# Side-chain changes in a minibinder against a Calx-beta domain-containing protein

A protein surface that mixes strands and loops poses an awkward chemical problem. Its hydrophobic side chains reward burial, but the charges and backbone groups between them need new partners when water is displaced. This site on a Calx-beta domain-containing protein presented such a mixture to a minibinder of 64 residues.

Target sequence: MKLSRNILYLFVSVLLFSACSKNENDTYDLRYVHIMDNESSTVNISDKANVVSTYGIYLSGPQVLEPVTVTYKITVGDGLTEGVDYELINPASEVKFLPGIYDMPVRIRWMANPVDPAKNNTVVIELLSVSNPAFNLGLPGKDQLQIRLIITKFH

Starting binder sequence: MKLKFSKKERKALKKLVKEKLPDLKDEEVEEAIDNSILFPEDEEGMFLYVYSSKYGRYFPIFIP

Structure prediction before any mutation:
């Protein structure tokens, strides 16, 4: 029994219940595509790392019977150089969710190379389009949360 | 086309599936592997998408 985790849930749940008690807006019934890392729109990677990182693009909501294609754009700050600081692994700037698939990977190889902290040392993955209009781009709402993941290579 | 796995590969996949989905019974793990699709990836590895009837969806298993 994980009593301490249940106590944490109760504490956090008090803050969330006032925002999430609406039956008509049950998140399970809403279709959207989003990008996040550990439920965050930002993530760091050390400039000493030599690793392939996997970043997830996620589909949410009831299954549809046709493939869903999501396109994205990668924007790189002036502090990072492809082939020196990172390498893009995915062959195209899109992912395809076959029926029943809810997670698709975007993968980046990070290479150890010291960065200049005065420069823009980011890779930004931004969702651009979704092929099925029933799916919202980003979390439901006008703010389009989680359409963008900002990865910062740091010293 | 249905994927075939050697005994050694299947044993390793069962371990990875149980780590990803720890609440599946052994029978459900076997079912998930039997109903998998391989996603061609690049030179860094591949994803095997296993299907769980318990959850009604595919789950990615990374194979380096």
């Amino acid at each position: 029994m994980k009593l301490s985790r249940n106590i944490l849930y109760l504490f956090v749940s008090v803050l969330l219940f006032s925002a999430c008690s609406k039956n008509e807006n049950d998140t399970y019934d809403l279709r959207y595509v989003h990008i996040m890392d550990n439920e965050s729109s930002t993530v760091n990677i050390s400039d000493k790392a030599n690793v392939v990182s996997t970043y997830g693009i996620y589909l949410s909501g009831p299954q549809v019977l046709e493939p869903v294609t999501v396109t994205y754009k990668i924007t790189v700050g002036d502090g990072l150089t492809e082939g020196v600081d990172y390498e893009l692994i995915n062959p195209a700037s899109e992912v395809k969710f076959l029926p029943g698939i809810y997670d698709m990977p975007v993968r980046i190889r990070w290479m150890a190379n010291p960065v200049d902290p005065a420069k823009n040392n980011t890779v930004v993955i931004e969702l651009l389009s979704v092929s099925n209009p029933a799916f919202n781009l980003g979390l439901p709402g006008k703010d389009q949360l989680q359409i963008r993941l900002i990865i910062t290579k740091f010293h | 086309m249905k994927l075939k796995f050697s005994k050694k590969e299947r044993k390793a996949l069962k371990k990875l599936v149980k780590e990803k989905l720890p609440d599946l019974k052994d029978e459900e793990v076997e079912e998930a592997i039997d109903n998998s699709i391989l996603f061609p990836e690049d030179e860094e590895g591949m994803f095997l998408y296993v299907y769980s009837s318990k959850y009604g969806r595919y789950f990615p298993i990374f194979i380096p």

All complexes described here were modeled, so both structures and binding outcomes are predictions rather than measurements. Each step changed the running best and was compared with it.

## Step 1: F39Y

Binder Phe39, in a loop, became tyrosine. Its earlier contacts were unknown, because the starting design could not be placed reliably on the target. The variant ranked far higher and became the running best.

Tyr39 formed a hydrogen bond to the backbone of target Lys96 and lay against target Leu98, Ile101 and Met104. Tyrosine differs from phenylalanine only by a hydroxyl, so that directional bond probably anchored the ring on this hydrophobic patch.

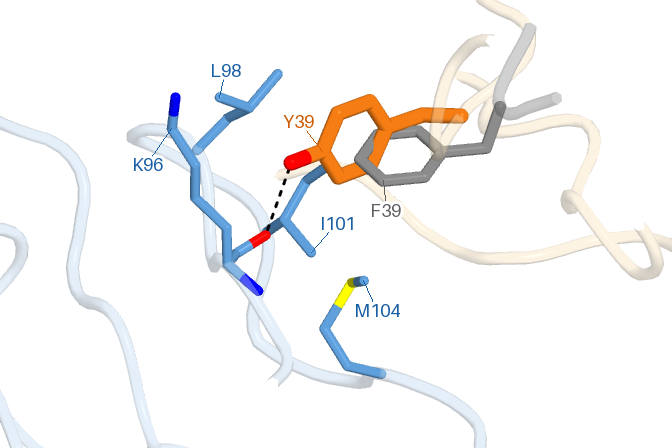
F39Y, with the old side chain in gray, the new one in orange, and target Lys96, Leu98, Ile101 and Met104 in blue. The close-ups each come from a single predicted structure, whose polar contacts are dashed; a bond that most other predictions lack is treated as absent in the text.

## Step 2: F62Q

Glutamine replaced Phe62, which sat in the binder's third strand without any lasting target contact. Computed binding went down sharply, and the change was dropped. The variant had no dependable docking position. Target contacts did not explain this, although the ring may have supported the binder's own fold.

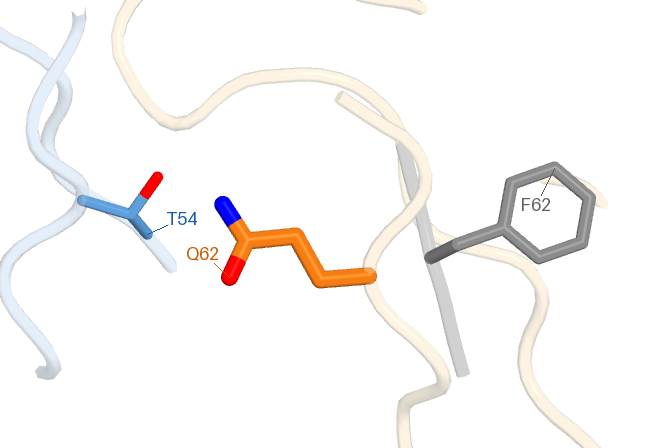
F62Q overlaid on the earlier pose, with target Thr54.

## Step 3: Y39V

Binder Tyr39, which bonded to the target's Lys96 backbone and covered the neighboring hydrophobic patch, became valine. The design ranked far lower, so tyrosine stayed. No clear binding arrangement remained, plausibly because valine has neither the ring's reach nor its hydroxyl.

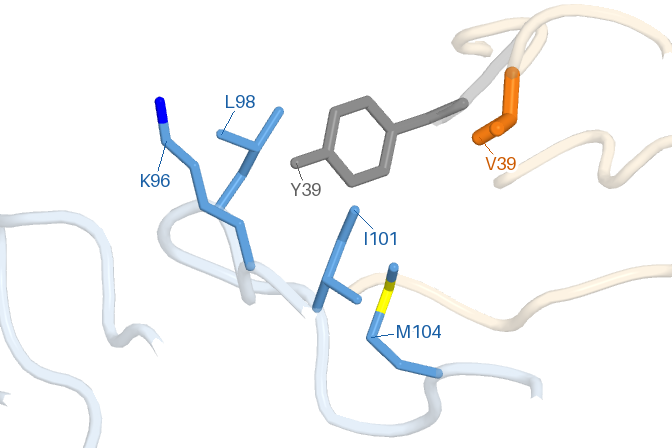
Y39V overlaid on the earlier pose, with target Lys96, Leu98, Ile101 and Met104.

## Step 4: Y39S and R57Y

Serine replaced binder Tyr39 at the same patch, while tyrosine replaced Arg57 in the third strand. The arginine had rested against target Tyr102 and formed a salt bridge with target Asp103. The pair was predicted to impair binding severely and was discarded.

The resulting complex was too uncertain to assign contacts. Losing the ring at 39, the charge at 57, or both could have been responsible.

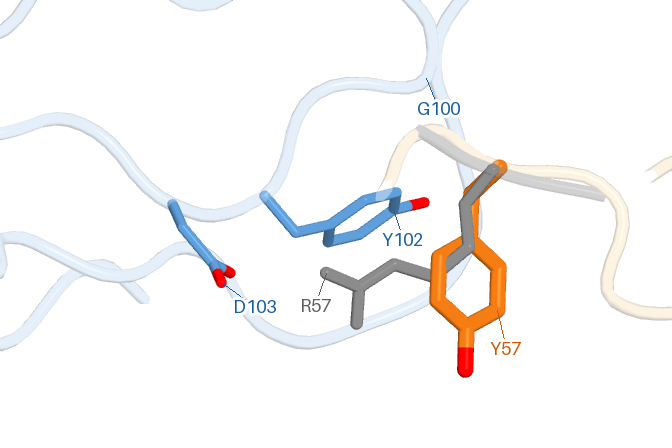
R57Y overlaid on the earlier pose, with target Gly100, Tyr102 and Asp103.

## Step 5: F47L

In the binder's second strand, Phe47 lay against target Pro105. Changing it to leucine was computed to be strongly unfavorable, and phenylalanine was retained. The variant lacked a well-defined position on the target. Aromatic faces associate well with proline rings, an interaction that the smaller, branched leucine probably could not reproduce.

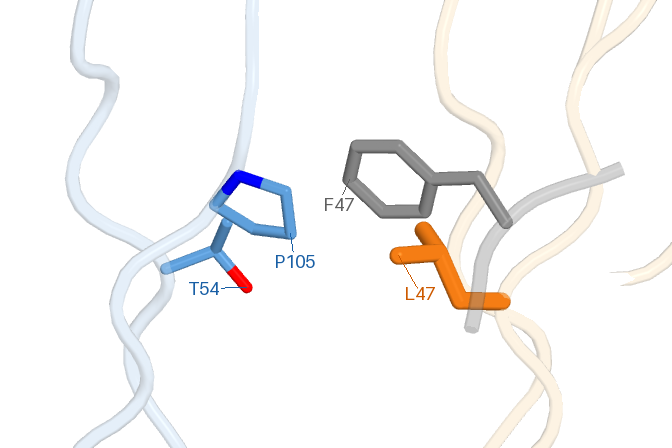
F47L, with target Thr54 and Pro105.

## Step 6: P60R

Binder Pro60, a third-strand residue touching target Asp103, became arginine. Predicted binding was essentially unchanged, and the running best kept proline.

Arg60 contacted target Asp103 and Pro105 and formed a salt bridge with the aspartate. Meanwhile, target Arg107 exchanged its contact with binder Ile63 for one with binder Phe47. The new ion pair may only have repaid the cost of removing water from its charges and restraining a long side chain.

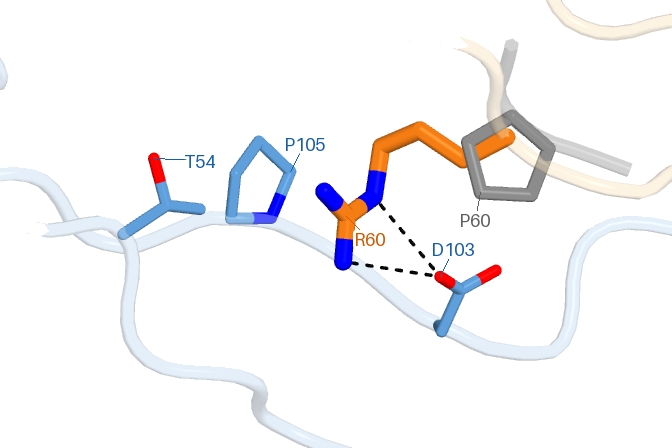
P60R, with target Thr54, Asp103 and Pro105.

## Step 7: E44W and Y58H

Binder Glu44, a loop residue that only grazed target Ile89 and Arg107, became tryptophan, and binder Tyr58 became histidine. From the third strand, Tyr58 had contacted target Gly100 and Ile101, with a hydrogen bond between its backbone and the glycine's. The variant ranked far lower and was set aside.

It could not be docked with confidence. Added bulk in the loop and a smaller, more polar ring in the strand were both plausible causes.

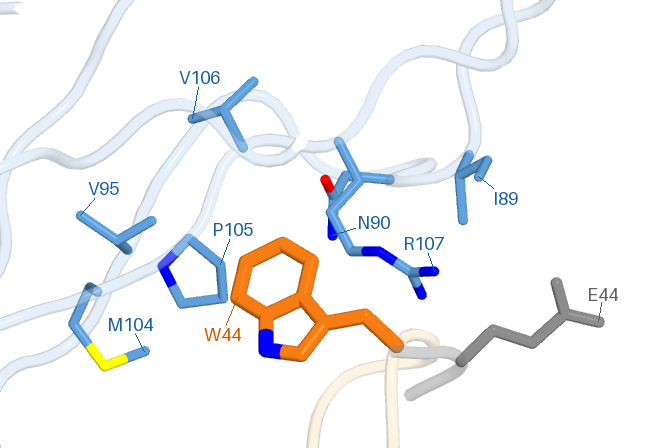
E44W overlaid on the earlier pose, with target residues including Ile89, Asn90, Met104 and Arg107.

## Step 8: E44R

Binder Glu44, at the fringe of target Ile89 and Arg107, was changed to arginine. This was predicted to diminish binding greatly, so glutamate remained. No reliable interface emerged. The glutamate's faint contacts hardly accounted for the loss, but a larger, positive side chain might have crowded the loop or repelled target Arg107.

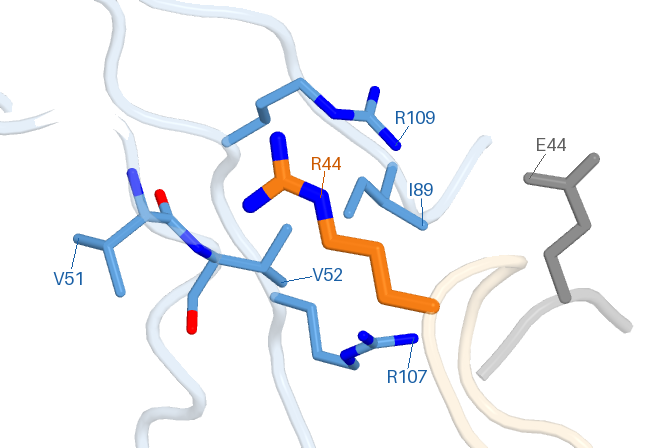
E44R overlaid on the earlier pose, with target residues including Ile89, Arg107 and Arg109.

## Step 9: R57E

Glutamate replaced binder Arg57, the partner of target Tyr102 and Asp103. Computed binding went down steeply, and the change was not kept. The binder's placement became uncertain. A likely reason was that the charge reversal put a carboxylate near that of target Asp103, turning attraction into repulsion.

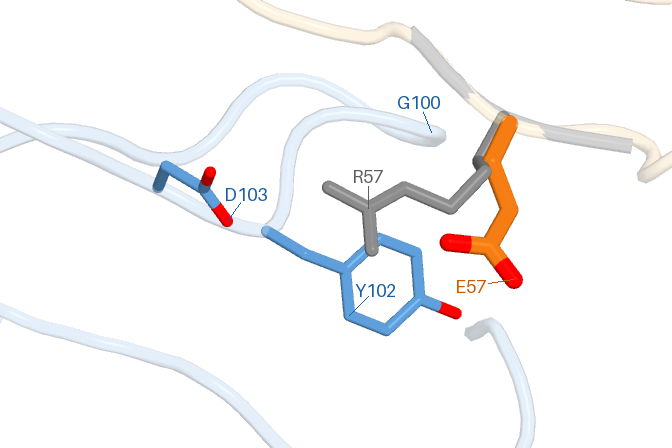
R57E overlaid on the earlier pose, with target Gly100, Tyr102 and Asp103.

## Step 10: Y39V and M46E

Valine replaced binder Tyr39 on the hydrophobic patch, and glutamate replaced binder Met46, a loop residue with no persistent target contact. The combination ranked far lower and was dropped.

It gave no trustworthy complex. Because Y39V alone had done the same, losing the tyrosine was probably sufficient, and the step revealed little about M46E.

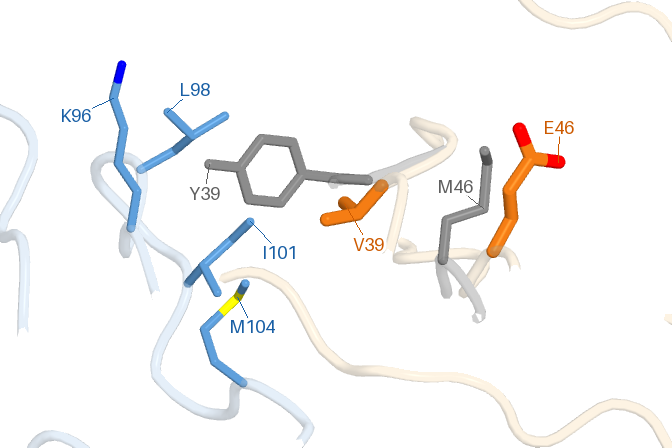
Y39V and M46E overlaid on the earlier pose, with target Lys96, Leu98, Ile101 and Met104.

## Step 11: Y58W

Binder Tyr58, which lay along target Gly100 and Ile101, became tryptophan. The change was computed to be highly unfavorable, and tyrosine stayed. No settled binding mode was found. Although tryptophan can make the same backbone hydrogen bond, its larger ring may have kept the strand from approaching the target loop closely enough.

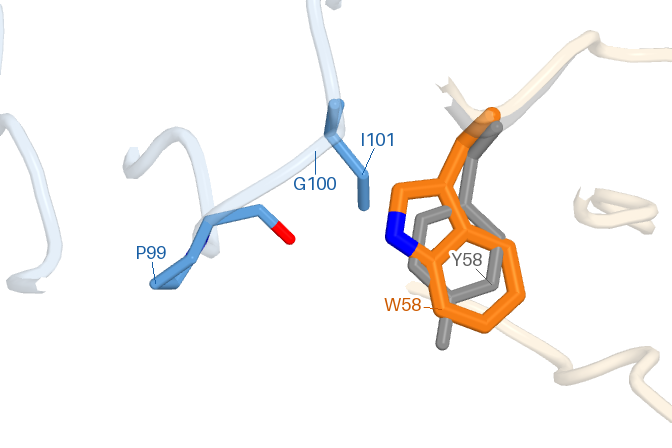
Y58W overlaid on the earlier pose, with target Pro99, Gly100 and Ile101.

## Step 12: Y39M and P60R

Methionine replaced binder Tyr39, the hydrogen-bond partner of target Lys96, and arginine replaced binder Pro60 beside target Asp103. Together they were predicted to impair binding greatly, and neither was carried forward.

The interface could no longer be defined. Since P60R alone had been neutral, Y39M was the likelier cause. Methionine is hydrophobic, but it offers neither a rigid ring nor a hydroxyl.

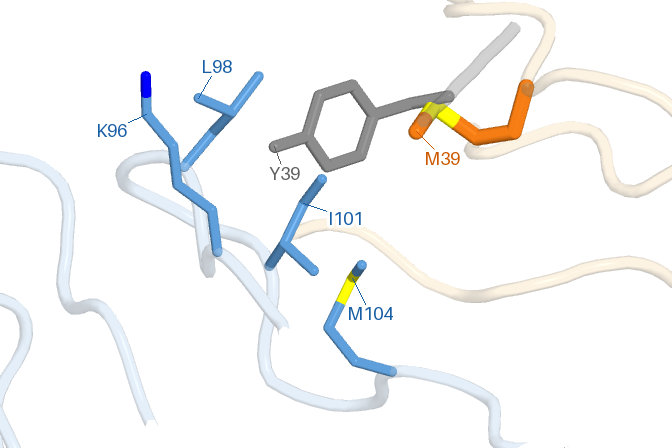
Y39M overlaid on the earlier pose, with target Lys96, Leu98, Ile101 and Met104.

## Step 13: P60Q

Binder Pro60, in contact with target Asp103, became glutamine. This variant ranked higher and became the running best, now carrying F39Y and P60Q.

Gln60 still touched target Asp103, but contacts shifted elsewhere. Binder Pro40 met target Pro105, and binder Phe47 reached target Thr54 and Arg107. Binder Arg57 lost its salt bridge, and binder Ile63 left target Arg107. A small resettling of the interface may have produced the gain. Removing proline was apparently not enough, given the neutral result with arginine.

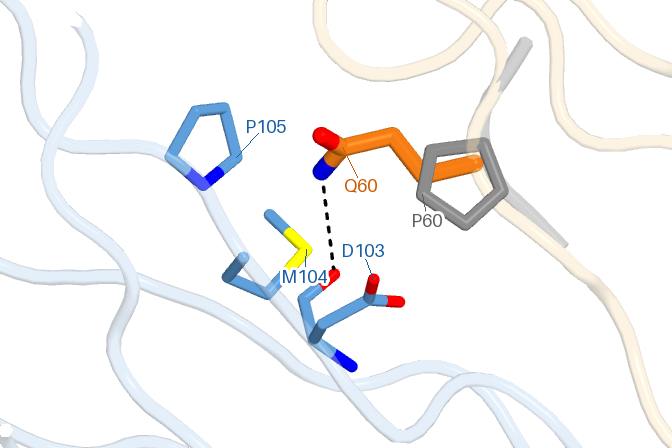
P60Q, with target Asp103, Met104 and Pro105.

## Step 14: R57E and Q60M

Binder Arg57, now touching only target Tyr102, became glutamate, while binder Gln60, against target Asp103, became methionine. Computed binding went down by a wide margin, leaving the running best as it was.

Glu57 still contacted target Tyr102, and Met60 spread across target Asp103, Met104 and Pro105, while binder Pro40 lost its contact with that proline. Step 9 suggested that the negative charge at 57 was to blame, though a cost from methionine could not be excluded.

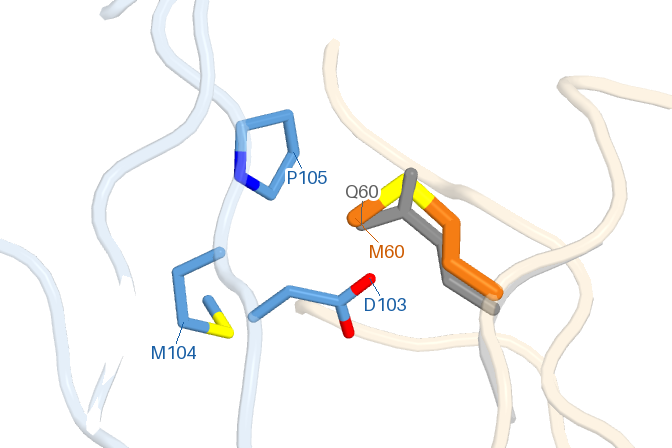
Q60M, with target Asp103, Met104 and Pro105.

## Step 15: Y49R

Arginine replaced Tyr49 in the binder's second strand, where the tyrosine had touched target Ile101 and hydrogen-bonded to the backbone of target Asp103. The design ranked far lower and was discarded. Its position on the target was unresolved. Arginine can donate hydrogen bonds, but a flexible, charged side chain probably suited the isoleucine surface poorly.

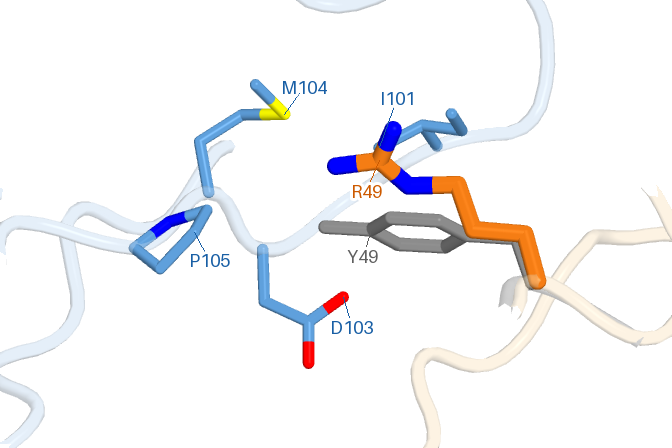
Y49R overlaid on the earlier pose, with target Ile101, Asp103, Met104 and Pro105.

## Step 16: F47M

Binder Phe47, by now in contact with target Thr54, Pro105 and Arg107, became methionine. This was predicted to diminish binding sharply, so phenylalanine stayed. As with leucine, no convincing complex formed in the model. The two replacements together suggested that this position needed a flat aromatic face as well as hydrophobicity.

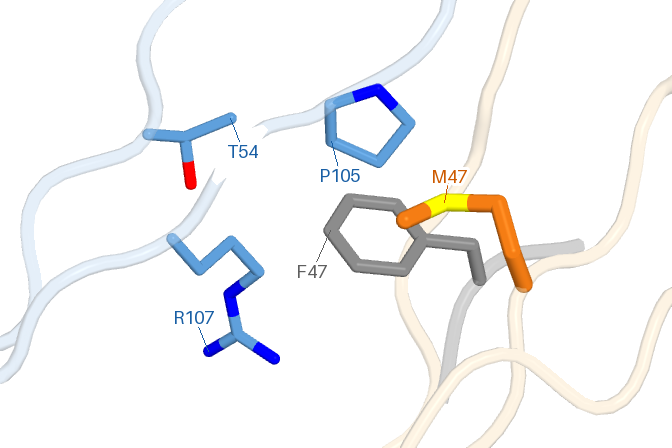
F47M, with target Thr54, Pro105 and Arg107.

## Step 17: E43Q and M46E

Binder Glu43 became glutamine and binder Met46 became glutamate. Neither loop residue had made a consistent target contact. The pair was predicted to improve binding, and both changes entered the running best.

Gln43 formed a hydrogen bond to target Asn90, and Glu46 formed a salt bridge with target Arg107. In effect, the loop's negative charge moved to a position with a positive partner. Either contact could have helped, since neither change was tested alone.

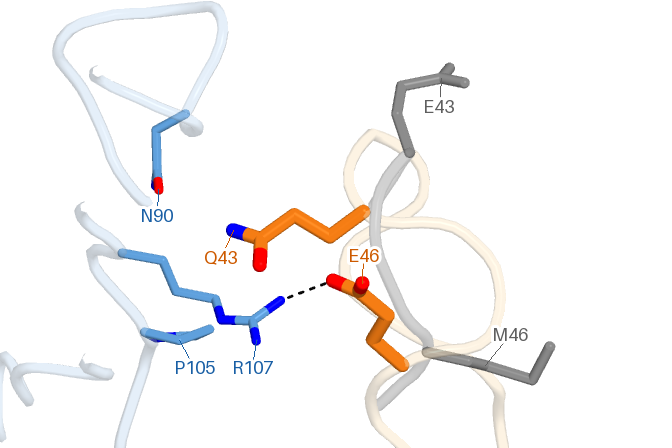
E43Q and M46E, with the earlier binder overlaid on the new pose beside target Asn90, Pro105 and Arg107.

## The design with F39Y, E43Q, M46E and P60Q

The best design overall carried these four changes. It ranked far higher than the start, and its interface was predicted with confidence.

Final binder sequence: MKLKFSKKERKALKKLVKEKLPDLKDEEVEEAIDNSILYPEDQEGEFLYVYSSKYGRYFQIFIP

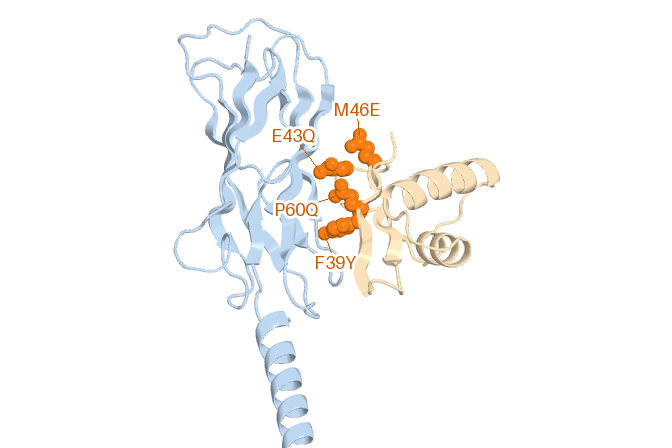
The whole final complex, with the target in pale blue, the binder in pale orange, and side chains that differ from the start as orange spheres.

## What this target wants from a binder

The predictions favored an interface built on four aromatic binder residues. Position 39 called for tyrosine, with its ring on target Leu98, Ile101 and Met104 and a hydrogen bond to the target's Lys96 backbone. Binder Phe47 covered target Pro105 and its neighbors, while binder Tyr49 and Tyr58 both met target Ile101 and bonded to the target backbone.

Around these rings, the predictions favored polar binder residues: glutamine at 60 beside target Asp103, arginine at 57 against target Tyr102, and Gln43 together with Glu46 facing target Asn90 and Arg107.

They disfavored nonaromatic replacements at binder positions 39, 47 and 49, tryptophan at 58, and charge reversals at 44 and 57. Glutamine in place of binder Phe62 was also strongly disfavored, so even a residue without steady target contact was not necessarily free to change.